# Nanobody variants against a sialate:O-sulfotransferase 2-like protein

The target is the sialate:O-sulfotransferase 2-like protein from *Mytilus*.

Target sequence: MKNLIVLALCLVSVVYSNPYRNSGLYRGYVGCFVDDRNHLMLSHRKRVLHRNSLQKCKHHCRGFRYLGLQAGRWCLCGNRYYSRAYPQASELECKYRCPGEPNRMCGGAWRNSIYKV

Starting nanobody, numbered sequentially along the chain: QVQLVESVGGLVQPGDSLRLSCAASGPTFRILLMAWFRQVPGKEREFVSHIDSDGYTQYADSVEGRFTISRDSAKRTVYLQMNTLAPEDTAAYYCAALVVPPGSDPGSPADDSWGQGTLVTVSS

The predicted pose of the binder on its target:
């Protein structure tokens, strides 16, 4: 009798603890998350912002719960991040600097730096 | 070009502690973040811990509470203190960094640099 291992590929990501800091650069930061080119994690809005920064993306995403910074220039808005379908990634993968805020990381290629709005 | 050199690892017993270090050398670069990864043969490399230039740290769940990352910015060195080691911690440990060369454009991606790795063996 042959047992095939059926992998339920629910990638329960190792949750990288990222406690919200009360001040400074990481206020409201959730983490670095894998995005899916066919089904965006934060899909209500997607926009290139000139000299992208957290403040500009927060303004663009007013009325949503979350924003995502991606590949430097992209600002994404939505109300859910769901780590099972979009696993958390290492912060090394969110390696693009924000062009309007060079000390902040603005995600990476198909990687969202997620903040609360 | 930044060079990362890890300290020598070792063979230890379960429950022991070991401290790894990683020194960055090379031209004047701004280091945004330094990190440790590990790899068991036949498996994908996995995240262990990182520390950024503001001192913000993160840990993989499997090591949180047992491992501590720290840095000495004067020496451009990161440390990994590994306590309560278990056979599951046996791996090649790699130091990594995100660095910005002088004069790079704002918004460009940082460069990633990797050490050659150092073996830590926890006997069963």

Both the structures and the outcomes described here are computed at the binding interface, not measured in an experiment.

## 1. Val100Asp

The first variant carries a single substitution in the binder's CDR3, Val100Asp, and it ranks lower than the starting design. In the starting design, Val100 lies against the target's Arg97. An aspartate there might look attractive, since its negative charge could complement the arginine. However, the model does not place Asp100 reliably, so no new contact can be read from it. The contacts do not explain the drop; they show only that opposite charge near Arg97 is not enough by itself. The starting design is still the one to beat.

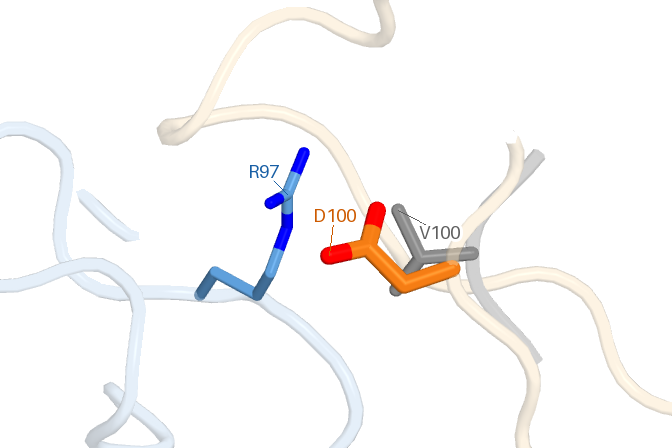
Close-up of Val100Asp laid onto the earlier design's pose, with the old side chain in gray, the new one in orange and the target's Arg97 in blue. In every panel, a dashed line is a polar contact in that particular model; only those that persist from model to model count as bonds in the text.

## 2. Leu33Trp

Leu33Trp, in the binder's CDR1, is predicted to impair binding relative to the starting design. Leu33 makes only marginal contact with the target's Leu92, so there is little direct interaction to lose. Tryptophan is much larger, and the position of its side chain is uncertain in the model. A plausible reason is that this spot has no room for the extra bulk. The starting design carries forward.

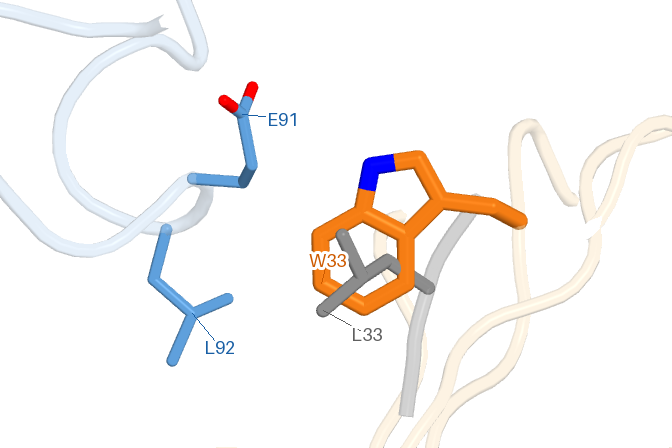
Close-up of Leu33Trp in the binder, with the target's Glu91 and Leu92.

## 3. Leu98Phe + Ser108Met

Two CDR3 substitutions are made together here, Leu98Phe and Ser108Met, and predicted affinity decreases. Before the change, the binder's Leu98 packs against the target's Leu92 and Lys95, while Ser108 hydrogen-bonds to Arg97. Neither replacement is placed with confidence. Methionine lacks serine's hydroxyl, so losing that polar contact may contribute, but the pair was not separated and neither substitution can be singled out. The starting design remains the reference.

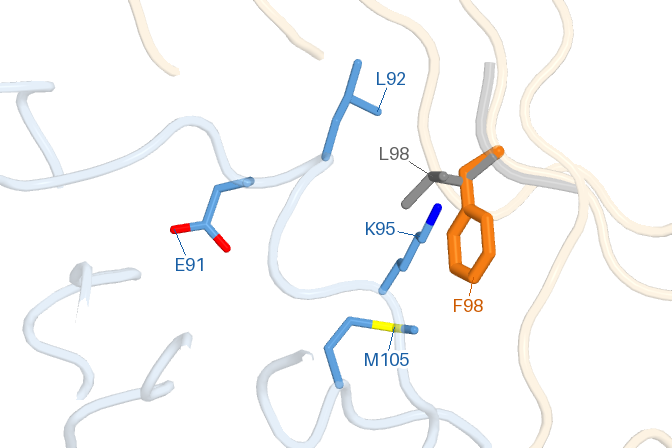
Close-up of Leu98Phe laid onto the earlier design's pose, with the target's Glu91, Leu92, Lys95 and Met105.

## 4. Pro106Glu

Pro106Glu, also in CDR3, ranks lower than the starting design. The binder's Pro106 rests against the target's Pro102, a small nonpolar contact. Glutamate is longer and charged, and the model gives it no dependable position. It is probably a poor stand-in for a compact, nonpolar residue at this point. The substitution is not kept.

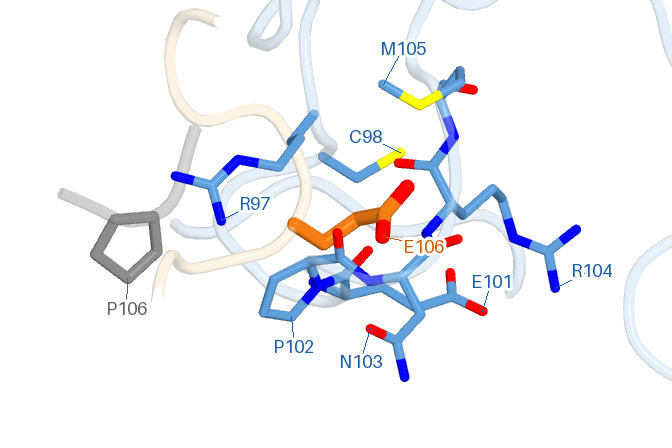
Close-up of Pro106Glu laid onto the earlier design's pose, with target residues Arg97 to Met105 around it, including Pro102.

## 5. Asp52Thr

In the binder's CDR2, Asp52Thr is predicted to improve binding over the starting design. The residue at position 52 sits against the target's Tyr26 both before and after the change, so the contact itself survives. What differs is the side chain, which goes from charged to neutral. An uncharged threonine may simply be more comfortable beside an aromatic ring. Two neighbors in CDR2 also gain contacts: Asp54 now touches the target's Leu25, and Tyr56 reaches Tyr29. Asp52Thr is carried forward as the best design so far.

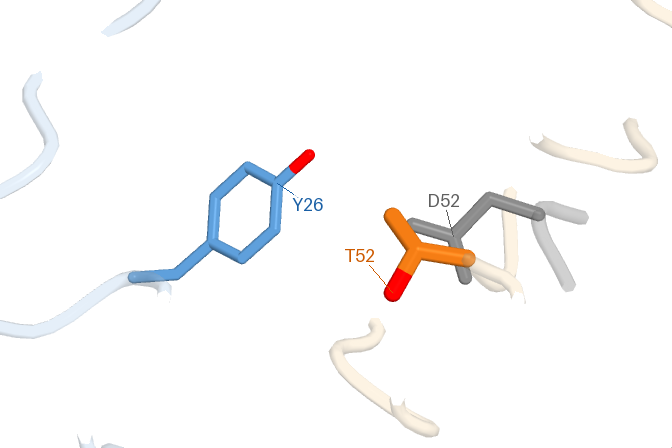
Close-up of Asp52Thr in the binder, with the target's Tyr26.

## 6. Pro106Tyr

Position 106 is revisited with Pro106Tyr, now on top of Asp52Thr, and the variant is expected to reduce affinity. In the best design so far, the backbone of the binder's Pro106 hydrogen-bonds to the target's Arg97. Tyr106 has no reliable placement, so whether that bond persists is unclear. Tyrosine is uncharged, so charge cannot be the common problem with the glutamate tried earlier. Both are larger than proline, which makes size the simpler inference. The Asp52Thr design stands.

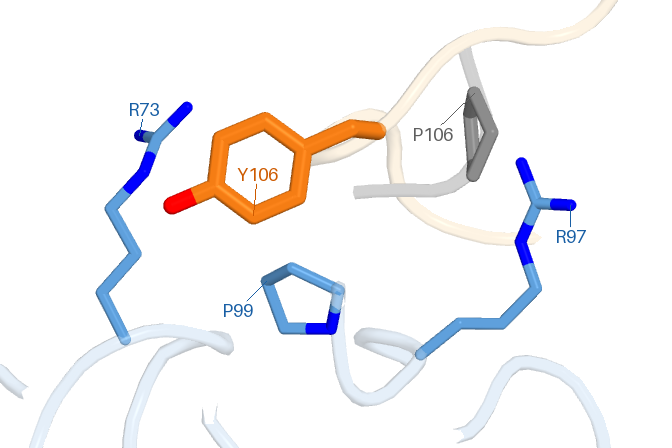
Close-up of Pro106Tyr laid onto the earlier design's pose, with the target's Arg73, Arg97 and Pro99.

## 7. Asp112Glu

Asp112Glu, near the end of the binder's CDR3, ranks higher than the Asp52Thr design. Asp112 forms a salt bridge with the target's Lys95. Glutamate has the same charge on a slightly longer side chain; it keeps the salt bridge and also packs against Leu92. That added contact, gained without giving up the charge pairing, is a reasonable explanation for the improvement. The best design so far now contains Asp52Thr and Asp112Glu.

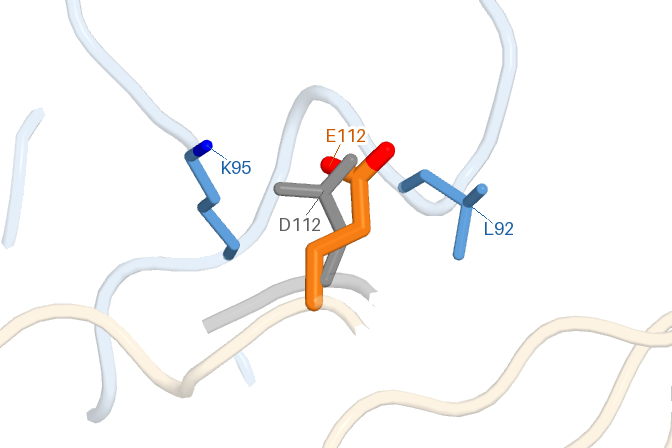
Close-up of Asp112Glu in the binder, with the target's Leu92 and Lys95.

## 8. Asp54Val + Glu112Ala

This variant joins a CDR2 substitution, Asp54Val, to a CDR3 one, Glu112Ala, and predicted affinity decreases by a large margin. The binder's Asp54 had packed on the target's Leu25 and hydrogen-bonded to its backbone. Val54 still packs on Leu25, and on Tyr26 too, but cannot make that hydrogen bond through its side chain. Ala112 holds no steady contact, so both the salt bridge to Lys95 and the packing on Leu92 disappear. Loss of charged and polar contacts fits the result, though the share due to each substitution is unknown. The best design so far is unchanged.

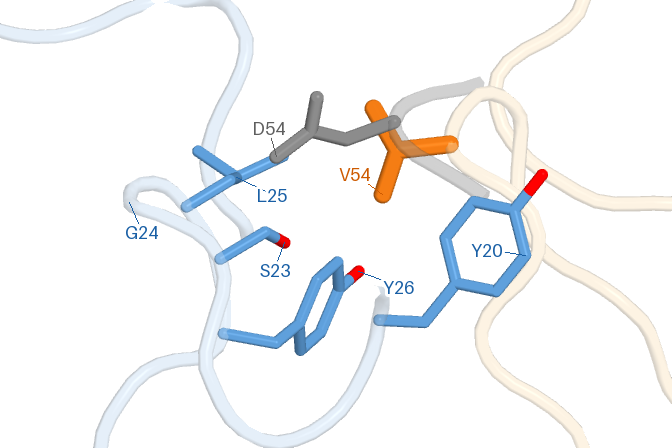
Close-up of Asp54Val in the binder, with the target's Tyr20, Ser23, Gly24, Leu25 and Tyr26.

## 9. Tyr56Phe + Pro109Trp

Tyr56Phe in CDR2 and Pro109Trp in CDR3 are tested as a pair, which ranks far lower than the best design so far. The binder's Tyr56 packs against the target's Tyr26 and Tyr29, and Pro109 against Tyr96. Phenylalanine is still aromatic and tryptophan offers more surface, so on paper both could preserve packing. Neither is placed confidently, however, and the contacts do not reveal which change does the damage. Both are dropped.

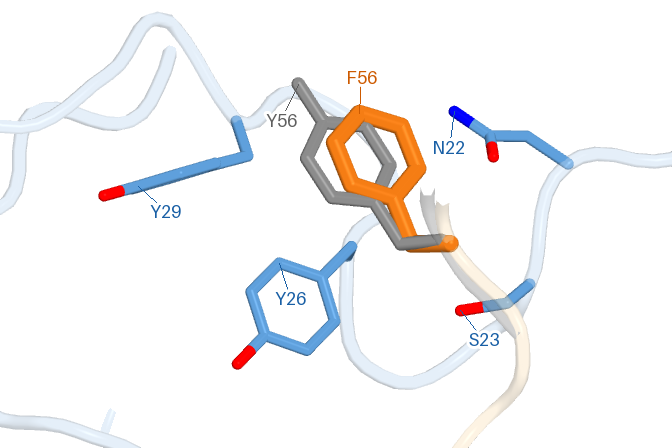
Close-up of Tyr56Phe laid onto the earlier design's pose, with the target's Asn22, Ser23, Tyr26 and Tyr29.

## 10. Leu98Trp + Ala110Tyr

Two larger aromatic residues enter CDR3 together, Leu98Trp and Ala110Tyr, and binding is predicted to be strongly impaired. The binder's Leu98 packs on the target's Leu92 and Lys95, while Ala110 pairs with Lys95 backbone to backbone. Neither new side chain has a trustworthy position. Added bulk in a closely packed stretch is a likely cause, but the two effects cannot be told apart. The design with Asp52Thr and Asp112Glu still leads.

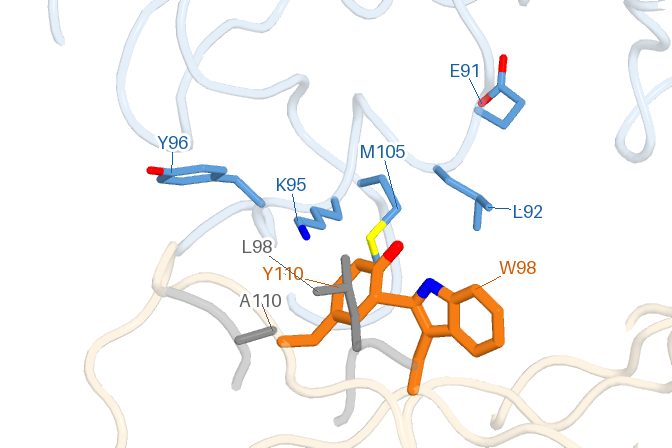
Close-up of Leu98Trp and Ala110Tyr in the binder, with the target's Glu91, Leu92, Lys95, Tyr96 and Met105.

## 11. Arg30His

Arg30His, in the binder's CDR1, leaves predicted affinity about the same. Arg30 hydrogen-bonds to the target's Asn103 but also lies close to Arg97, which carries the same charge. His30 keeps the hydrogen bond, and the like-charge proximity is no longer seen. Relieving that repulsion might have been expected to help, yet any benefit is too small to show. Arg30 is retained.

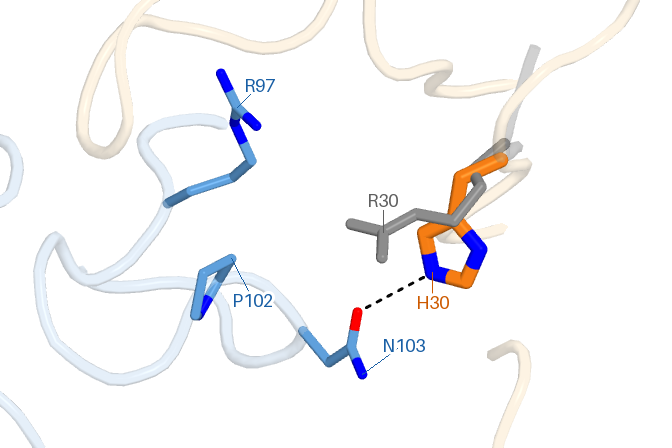
Close-up of Arg30His in the binder, with the target's Arg97, Pro102 and Asn103.

## 12. Ser104Tyr

Ser104Tyr, in CDR3, ranks lower than the best design so far. The binder's Ser104 hydrogen-bonds to the target's Arg97; Tyr104 packs against that arginine instead. The neighborhood changes as well. Asp105 loses its backbone hydrogen bond to Arg97, and Ser108 loses both its backbone and side-chain ones, while Pro109 gains packing on Lys95. It seems that one aromatic contact does not make up for several polar ones around a charged residue. Ser104 stays.

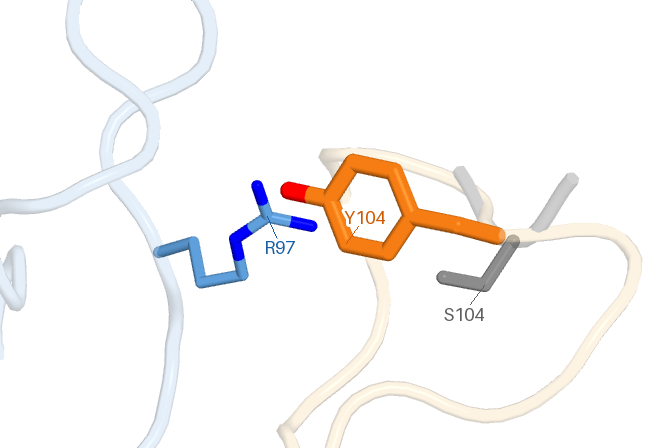
Close-up of Ser104Tyr, with the old binder laid onto the new pose and the target's Arg97.

## 13. Pro109Ala

Pro109Ala, a single substitution in CDR3, is expected to reduce affinity greatly. The binder's Pro109 packs on the target's Tyr96, and Ala109 has no dependable placement. Alanine has less nonpolar surface to offer the tyrosine ring, which may be why it falls short. The larger tryptophan also accompanied a steep drop, but it came with Tyr56Phe, so its own effect is unresolved. Proline is kept.

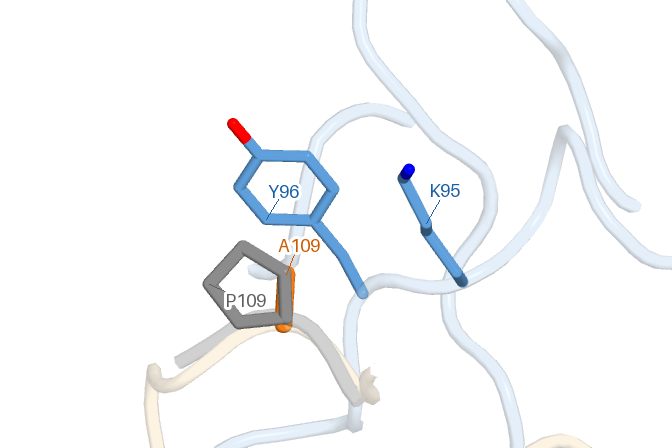
Close-up of Pro109Ala laid onto the earlier design's pose, with the target's Lys95 and Tyr96.

## 14. Ala110Gln

Ala110Gln isolates the neighboring CDR3 position, and it ranks far lower than the best design so far. The binder's Ala110 bonds to the target's Lys95 through the backbone, so its small side chain is not the group making the contact. Gln110 is not confidently placed. Crowding by a longer side chain is a sensible inference, and it would also suit the earlier variant with tyrosine here. Alanine remains.

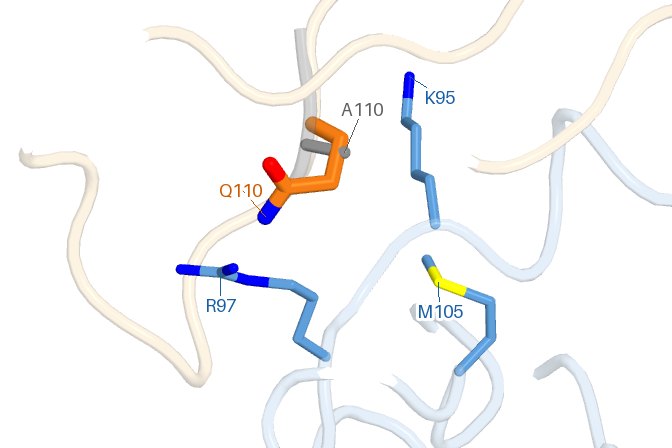
Close-up of Ala110Gln in the binder, with the target's Lys95, Arg97 and Met105.

## 15. Gln58Tyr + Gly107Ser

Gln58Tyr in CDR2 and Gly107Ser in CDR3 are introduced together, and the pair is predicted to improve binding by a large margin. The binder's Gln58 had only slight contact with the target's Gln88 and Glu91. Tyr58 packs on Asn22, Tyr26, Tyr29 and Glu91. Ser107, like Gly107 before it, makes only marginal contact.

The pose also shifts. Phe47 gains packing on Glu91, and His50 moves from Glu91 to Tyr26, where it packs and hydrogen-bonds. In exchange, Leu32 loses Met105 and Phe37 loses Ser90. The broad aromatic surface of Tyr58 is the likelier source of the gain, but the substitutions were never tested apart. Both are carried forward.

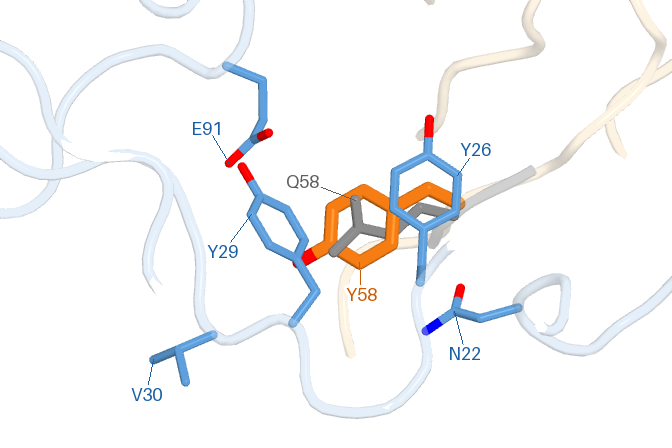
Close-up of Gln58Tyr, with the old binder laid onto the new pose and the target's Asn22, Tyr26, Tyr29, Val30 and Glu91.

## The final design

The overall best design carries Asp52Thr, Asp112Glu, Gln58Tyr and Gly107Ser, and it ranks far higher than the starting nanobody.

Final nanobody sequence: QVQLVESVGGLVQPGDSLRLSCAASGPTFRILLMAWFRQVPGKEREFVSHITSDGYTYYADSVEGRFTISRDSAKRTVYLQMNTLAPEDTAAYYCAALVVPPGSDPSSPADESWGQGTLVTVSS

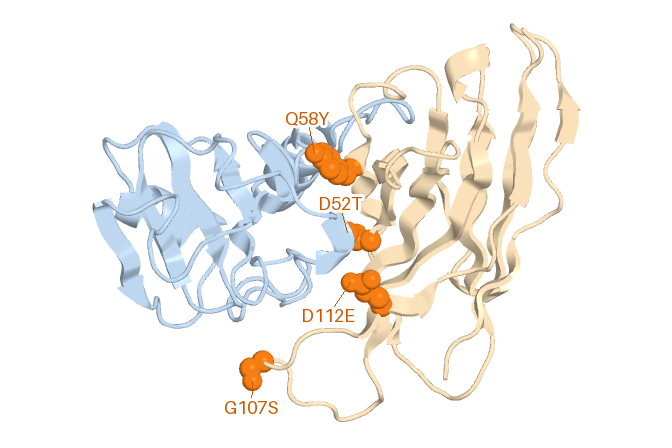
The whole final complex, with the target in pale blue, the binder in pale orange and the side chains that differ from the start as orange spheres.

## What this target wants from a binder

The predictions favor aromatic CDR2 residues against the target's tyrosine-rich loop. In the final model, the binder's Tyr58 covers Tyr26 and Tyr29, Tyr59 packs on Tyr20 and Arg21, and Tyr56 touches Ser23 and Leu25. Thr57 adds hydrogen bonds to Arg21 and Ser23. At position 52, neutral threonine is preferred to aspartate.

In CDR3, position 112 wants an acid long enough to pair with the target's Lys95 and also pack on Leu92; glutamate does both. Leu98 is worth keeping for its nonpolar contact with the same two residues, although its replacements were only tried alongside others.

Compactness matters nearby. Ala110 should stay small, and Pro109 is best left as proline. Pro106 tolerates neither glutamate nor tyrosine in these predictions, and added bulk at Leu33 is also disfavored.

Around the target's Arg97, aspartate at position 100 and tyrosine at 104 both rank lower, so neither opposite charge nor an aromatic ring is a dependable shortcut. The small polar residues of CDR3 are the safer choice, even though their bonds to Arg97 are not among the final model's confident contacts. Position 30 appears permissive, with arginine and histidine nearly equivalent.